The target is a transcriptional regulator of the ArsR family. Its binding site lies on two helical stretches, one near the start of the chain and one toward the end, which together present a hydrophobic patch bordered by basic and polar side chains.

Target sequence: MKQSHHLYKAALFRALGHPLRLAILDSLRDGEKTVTQLQDLTGGEQAGISQHLKVLRHQHLVTSRRQGTLTYYRTEDAAVYLFLDLGRQVYENQLQRQREQLDHLQSES

The starting design is a helical minibinder of 84 residues: SKDEAFSEELQRLIVRGMNLLEELDSSPGVDKKIEKIVEDIEDYLKRLEESGAKVNPKFLWFLEAMLEIFKDEREERRAARAAQ

A model of the two together, with the target as the first chain:
Amino acid sequence: MKQSHHLYKAALFRALGHPLRLAILDSLRDGEKTVTQLQDLTGGEQAGISQHLKVLRHQHLVTSRRQGTLTYYRTEDAAVYLFLDLGRQVYENQLQRQREQLDHLQSES
Amino acid sequence: SKDEAFSEELQRLIVRGMNLLEELDSSPGVDKKIEKIVEDIEDYLKRLEESGAKVNPKFLWFLEAMLEIFKDEREERRAARAAQ
């Protein structure tokens, strides 16, 4: 989806600022997960993960379905990953620049 | 080159903004950091426009979207202080 709501975009930016919410979204990239699976993947506590999933669902970033006694969560729109990948790309570029600058300083000393 | 300098500053501002988003709920002094980053992004955008430098449009869009989030955060916190 090329176009996003102002509210939806704001929710994405706020998720970038919260490590556990970001880890939850990243864990859902390859498919839906239960809370227990998300706990295993992120290292977070179950109560905290459930709380963040409620926030993410209210913000329309994730949705859920029930199957038997389990609840499975997934991202509502895969376009969220384009946004997250842009942020990651900037971090990786800055790390690469720091590495190159350090290498040049060491070669001159 | 001026393109490289503006591109590096753009990406440093993005990283700084992403780091500040992580601090929003937990850090004393965050109000001042929000005020400062809005100032710094606005100053950058003005200098970029005046310079004619070319930067990655996707990163520029990302920074501009981030600016809007921090401006909203600034106003929310200013309103909270005025209500005390």
């Amino acid at each position: 989806m090329k176009q996003s709501h102002h509210l939806y975009k704001a929710a994405l930016f706020r998720a970038l600022g919260h490590p556990l919410r970001l880890a939850i979204l990243d864990s859902l990239r390859d498919g839906e997960k239960t809370v227990t699976q998300l706990q295993d993947l992120t290292g977070g506590e179950q109560a905290g993960i459930s709380q963040h999933l409620k926030v993410l669902r209210h913000q329309h970033l994730v949705t859920s379905r029930r199957q038997g006694t389990l609840t499975y969560y997934r991202t509502e729109d895969a376009a969220v990953y384009l946004f997250l990948d842009l942020g990651r790309q900037v971090y990786e570029n800055q790390l690469q620049r720091q590495r190159e600058q350090l290498d040049h300083l060491q070669s001159e000393s | 080159s001026k393109d490289e300098a503006f591109s590096e500053e753009l990406q440093r501002l993005i990283v700084r903004g992403m780091n500040l988003l992580e601090e929003l709920d937990s850090s004393p002094g965050v109000d001042k950091k929000i005020e400062k980053i809005v100032e710094d992004i606005e100053d950058y955008l003005k200098r970029l426009e005046e310079s004619g430098a070319k930067v990655n449009p996707k990163f520029l869009w990302f920074l501009e979207a981030m600016l809007e989030i921090f401006k909203d955060e600034r106003e929310e916190r200013r309103a909270a202080r005025a209500a005390q």

The binder meets the target with its first and third helices. Every effect on binding described here, like every structure, is predicted by computation rather than measured. Each trial makes one replacement in the best design so far and is compared with that design.

Trial 1 is F59L, in the binder's third helix, where Phe59 rests against the target's Gln89 and Val90. Where this replacement is made, predicted affinity drops steeply. The variant cannot be placed on the target with confidence, so its contacts are unknown. Leucine is still hydrophobic, but it probably lacks the reach and flat face with which an aromatic ring covers this spot. Phe59 stays.

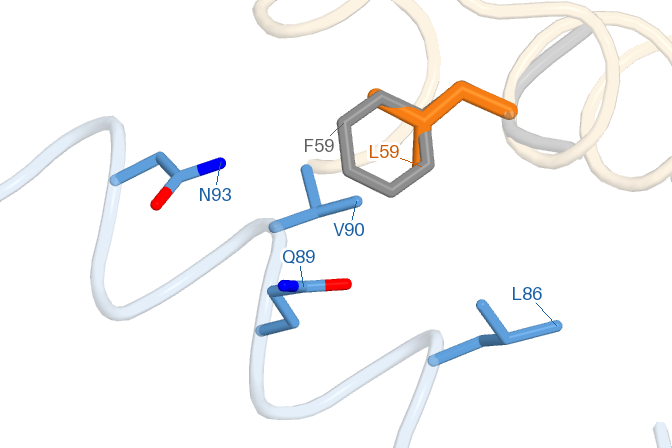
F59L laid onto the earlier design's pose, with the old side chain in gray, the new one in orange, and target residues Leu86, Gln89, Val90 and Asn93 in blue. Throughout, dashed lines are the polar contacts of just the one model drawn; the discussion ignores those that don't recur across predictions.

Trial 2, R12N, changes a first-helix arginine that only grazes the target's Gln94. The variant's computed affinity is similar to that of the best design so far. Asn12 forms a hydrogen bond with target Arg97, and elsewhere a salt bridge appears between binder Glu68 and target Lys9. These contacts bring no clear net gain, perhaps because water competes for polar groups at the rim. The replacement is not kept.

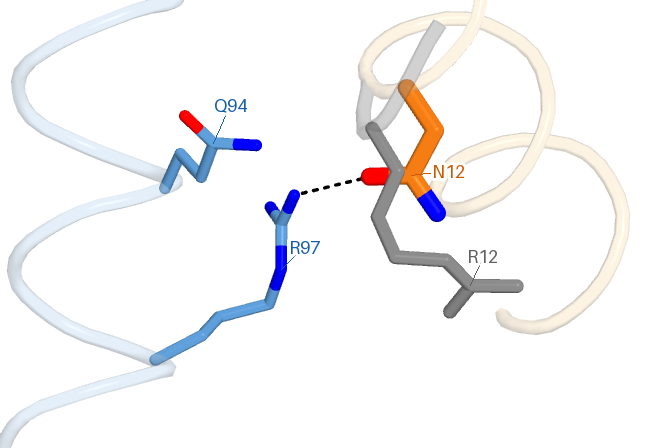
R12N beside the target's Gln94 and Arg97.

Trial 3 is Q11H. Gln11, in the first helix, lies against the target's Val90 and Gln94 and forms a hydrogen bond with its Asn93. In the Q11H variant, the modelled interaction is greatly weakened, and no reliable bound arrangement emerges. Histidine can also form hydrogen bonds, but its rigid ring probably cannot put a polar atom where the flexible glutamine puts its amide. Gln11 is retained.

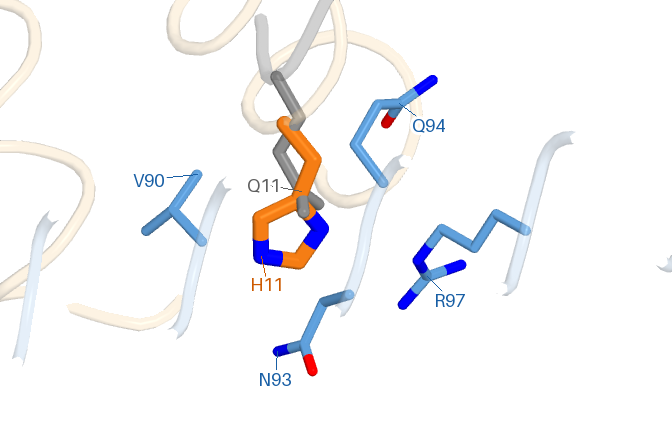
Q11H with target residues Val90, Asn93, Gln94 and Arg97.

Trial 4, F59Y, adds a hydroxyl to the binder ring that covers the target's Gln89 and Val90. It leaves the binder's predicted hold about as it was. Tyr59 keeps both contacts, reaches target Leu86 and makes a hydrogen bond to Gln89, while binder Glu68 again pairs with target Lys9. Set beside the leucine result, this suggests that the ring does the work and the hydroxyl is merely tolerated. The design keeps Phe59.

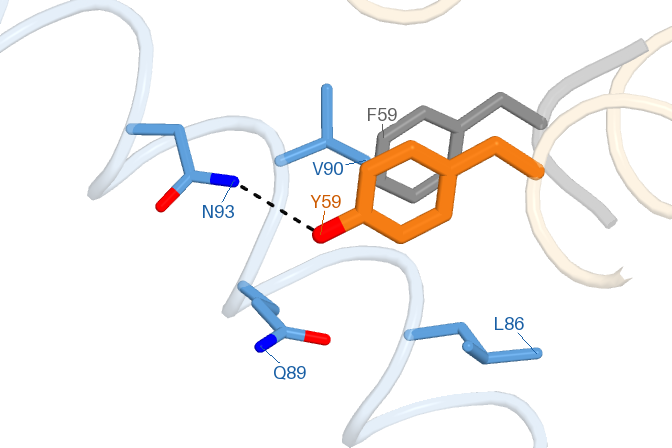
F59Y next to the target's Leu86, Gln89, Val90 and Asn93.

Trial 5, Q11S, puts a short polar side chain in place of the glutamine that touches target Val90, Asn93 and Gln94. Its computed effect on binding is detrimental. The complex is too uncertain to read contacts from, but serine is probably too short both to cover Val90 and to reach Asn93. The replacement is dropped.

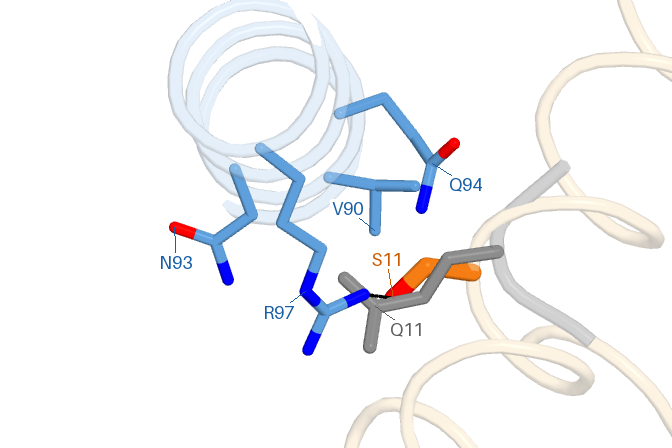
Q11S shown with Val90, Asn93, Gln94 and Arg97 of the target.

Trial 6, Q11Y, exchanges the same glutamine, with its packing on target Val90 and Gln94 and its bond to Asn93, for a large aromatic residue. With this replacement, the binder's expected affinity falls sharply, and again there is no dependable model of the complex. Both rings fare worse than serine, which suggests that losing the amide has a cost and that rigid bulk adds to it. Gln11 remains.

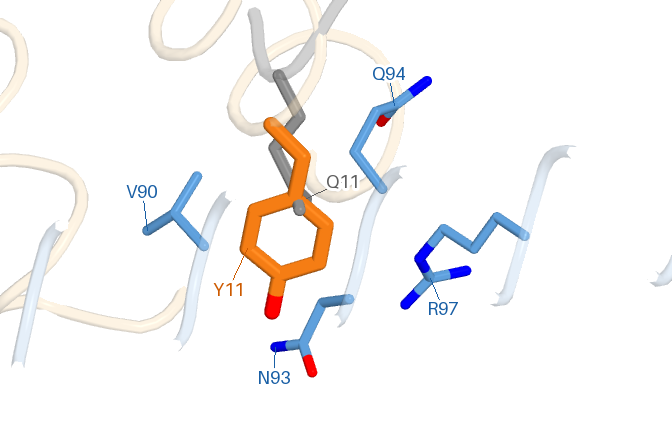
Q11Y and the target's Val90, Asn93, Gln94 and Arg97.

Trial 7 is M18L, in the first helix, where Met18 lies over the target's Gly87 and Tyr91. The variant's predicted affinity is close to that of the best design so far. Leu18 still touches Tyr91 and trades Gly87 for target Leu16, and the bridge from binder Glu68 to target Lys9 reappears. An aliphatic side chain of similar size seems to fill the space about equally well. Met18 is kept.

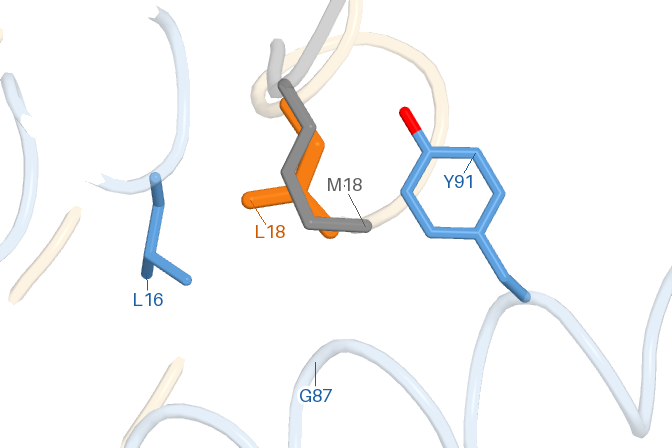
M18L among target residues Leu16, Gly87 and Tyr91.

Trial 8, D72N, removes the charge from a third-helix aspartate that is hydrogen-bonded to the target's His6. In this variant, the modelled interaction is essentially preserved. Asn72 only brushes His6, and binder Glu68 once more pairs with target Lys9. Either the bond to His6 is worth little or the salt bridge makes up for it. The replacement is not carried forward.

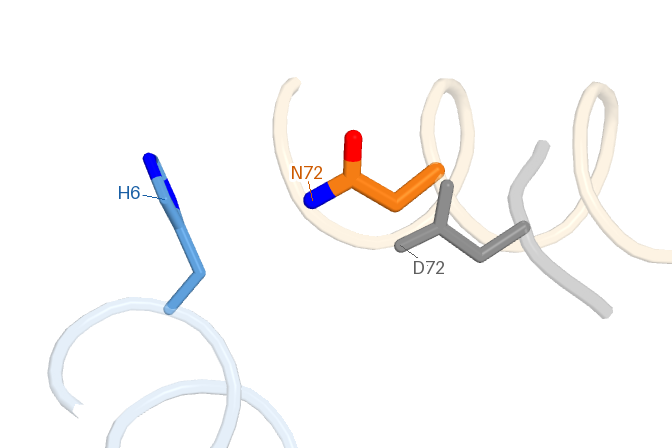
D72N beside the target's His6.

Trial 9, M18Y, places an aromatic ring where methionine meets target Gly87 and Tyr91. It leaves the predicted hold on the target far looser, with no trustworthy placement of the binder. Glycine has no side chain, so Gly87 offers a shallow hollow in the target helix. The space there apparently admits methionine or leucine but not the larger, stiffer tyrosine. Met18 stays.

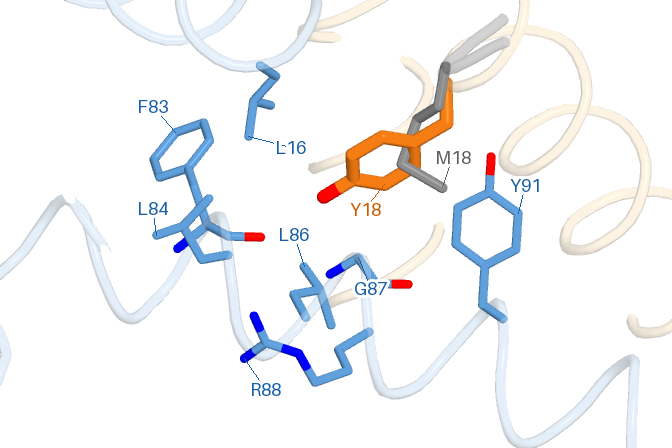
M18Y with nearby target residues, including Leu16, Phe83, Gly87 and Tyr91.

Trial 10 is A65D, in the third helix, where the methyl group of Ala65 sits against the target's Phe13. The predicted effect on binding is strongly detrimental, and the bound structure cannot be modelled with confidence. A carboxylate pressed against a phenyl ring would have to shed its water, a cost that nearby target Lys9 presumably cannot repay. The starting design is still the best design so far.

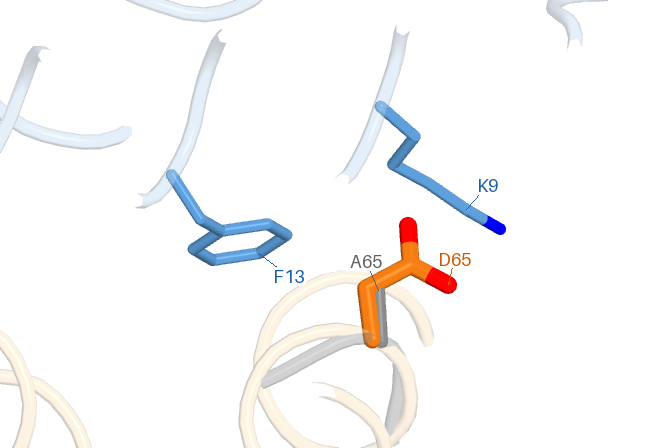
A65D laid onto the earlier design's pose, with the target's Lys9 and Phe13.

Trial 11, E22K, reverses the charge of a first-helix residue that rests on the target's Gly17. Where this replacement is made, computed affinity climbs. Lys22 touches Gly17 just as glutamate did. Binder Glu68 gains its salt bridge to target Lys9, but that also happens in trials with no net change, so the contacts do not explain the gain. One possibility is that lysine eases repulsion among the binder's own nearby acidic residues. E22K is carried forward.

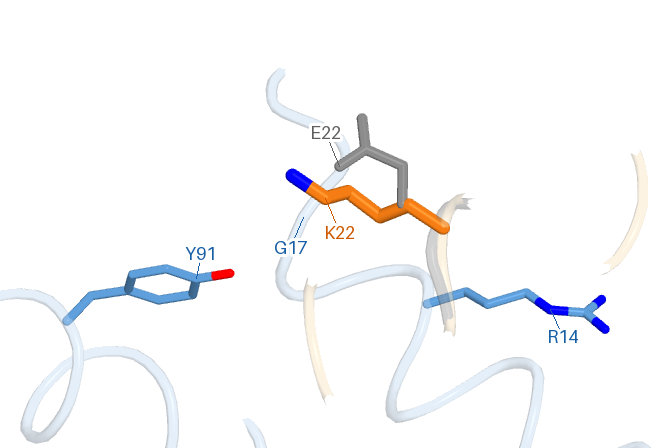
E22K, with the old binder laid onto the new pose, near target residues Arg14, Gly17 and Tyr91.

Trial 12 is A65S. In the best design so far, Ala65 makes only glancing contact with target Phe13. The variant's predicted affinity is higher. Ser65 fits against both Phe13 and Lys9 of the target. Serine probably suits this boundary between a ring and a charged side chain because it adds a little size and polarity without the full charge of aspartate. The best design so far becomes E22K+A65S.

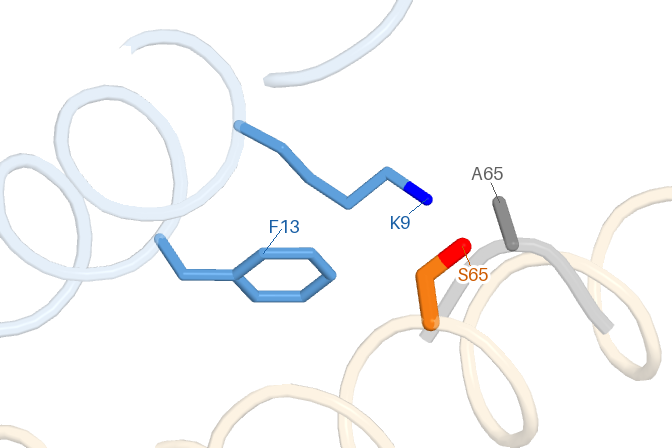
A65S alongside Lys9 and Phe13 of the target.

Trial 13, I69F, enlarges a third-helix residue that contacts the target's Ala10 and Phe13. In the I69F variant, the computed interaction is strengthened. Phe69 keeps those contacts and extends to target Arg14, although binder Asp25 loses its salt bridge to that arginine. The broader ring likely covers enough extra surface to outweigh the loss of an exposed ion pair. The replacement is kept, giving E22K+A65S+I69F.

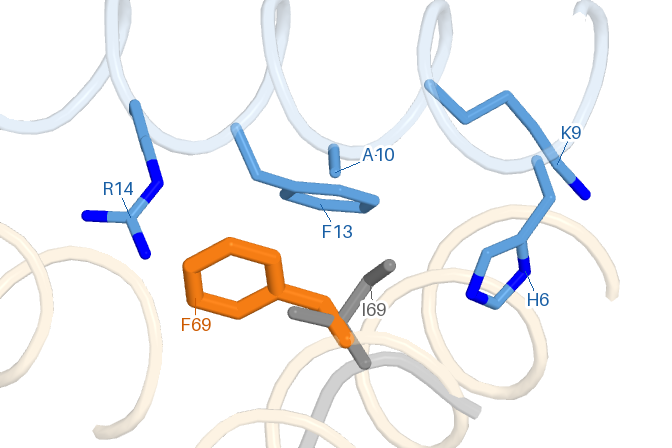
I69F with the target's His6, Lys9, Ala10, Phe13 and Arg14.

Trial 14 is F59W, at a phenylalanine that now touches target Leu86, Gln89 and Val90. It leaves the binder's expected hold much as it was. Of those contacts Trp59 retains only Val90, but binder Gln11 gains a hydrogen bond to target Gln94, and binder Glu68 lies against target His6 and bonds to it. These shifts may offset one another, and the result fits a general preference for an aromatic ring here. Phe59 is retained.

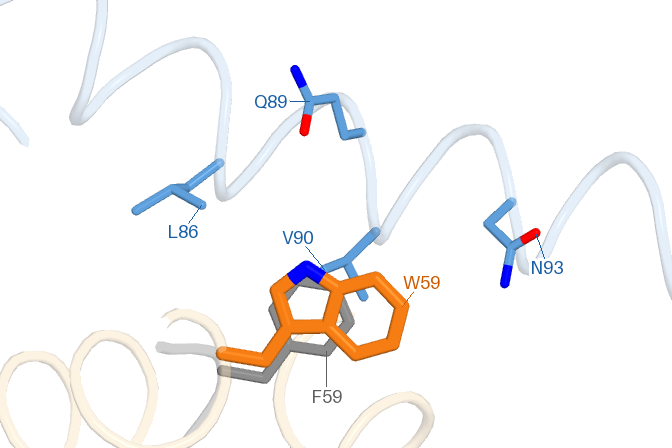
F59W near target residues Leu86, Gln89, Val90 and Asn93.

Trial 15, E68S, shortens and neutralizes the third-helix glutamate that forms a salt bridge with the target's Lys9. The modelled effect on binding is unfavorable. Ser68 has no such bridge and only skims target His6. A long acidic side chain thus appears useful beside Lys9 in this design, even though the appearance of the bridge does not always coincide with a gain in earlier trials. Glu68 stays.

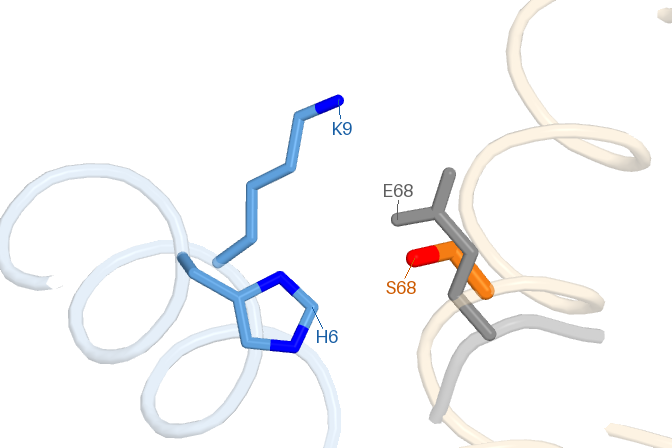
E68S with His6 and Lys9 of the target.

Trial 16 is L21Y, in the first helix, where Leu21 leans on the target's Phe13. Where this replacement is made, predicted affinity falls a long way. Yet Tyr21 touches target Phe13, Arg14, Leu16 and Gly17 and forms a hydrogen bond to the backbone of Arg14. The rest of the interface shifts as well. Binder Trp61 picks up target Leu12 and Leu82, and binder Ser65 moves from target Phe13 to Phe83. Binder Asn19 loses its hydrogen bond to target Tyr91, and binder Lys22 leaves Gly17. The tyrosine probably wedges the binder out of its seat, so that its own new contacts come at the expense of the overall fit. Leu21 is kept.

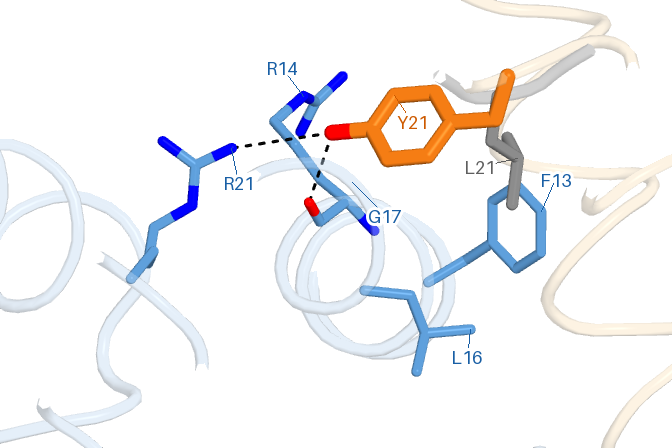
L21Y among the target's Phe13, Arg14, Leu16, Gly17 and Arg21.

The best design overall is E22K+A65S+I69F. It is predicted to bind far better than the starting design, and its interface is modelled with confidence.

Final sequence: SKDEAFSEELQRLIVRGMNLLKELDSSPGVDKKIEKIVEDIEDYLKRLEESGAKVNPKFLWFLESMLEFFKDEREERRAARAAQ

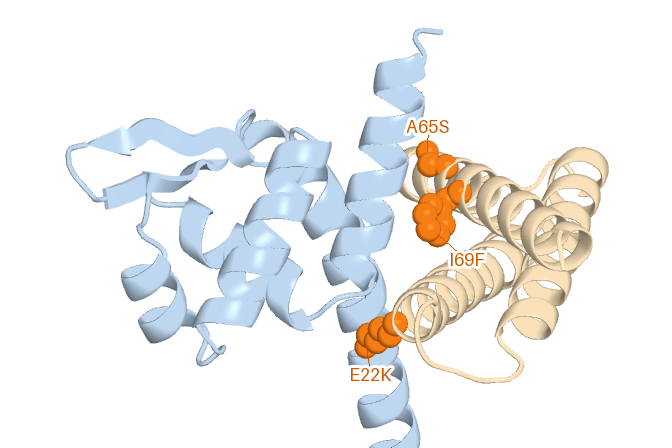
The whole final complex, with the target in pale blue, the binder in pale orange and the side chains that differ from the start as orange spheres.

Against this target, the predictions favor a closely fitted hydrophobic center. The target's Phe13 is surrounded by binder Leu21, Phe62, Ser65, Met66 and Phe69. Within that cluster, position 69 does better with phenylalanine than with isoleucine, position 65 with a small uncharged residue, preferably serine, and position 21 with leucine rather than tyrosine. Binder Trp61 and Phe62 also cover target Phe83 and Leu86, though no trial tests them.

Along the target stretch from Leu86 to Gln94, the predictions favor an aromatic ring at binder position 59, where phenylalanine, tyrosine and tryptophan do about equally well. Position 18 is best filled by a medium-sized aliphatic residue, either methionine or leucine. At position 11, glutamine, which both packs and forms a hydrogen bond, outperforms every alternative tried.

At the edges, the favored residues are glutamate at binder position 68, facing target Lys9, and lysine rather than glutamate at position 22, for reasons that remain unclear. Binder Glu73 and Glu76 pair with target Arg14 but are untested, while positions 12 and 72 accept asparagine with little predicted change. The changes the predictions advise against are a negative charge at 65, tyrosine at 18 or 21, a ring or a short side chain at 11, and loss of the ring at 59 or the acid at 68.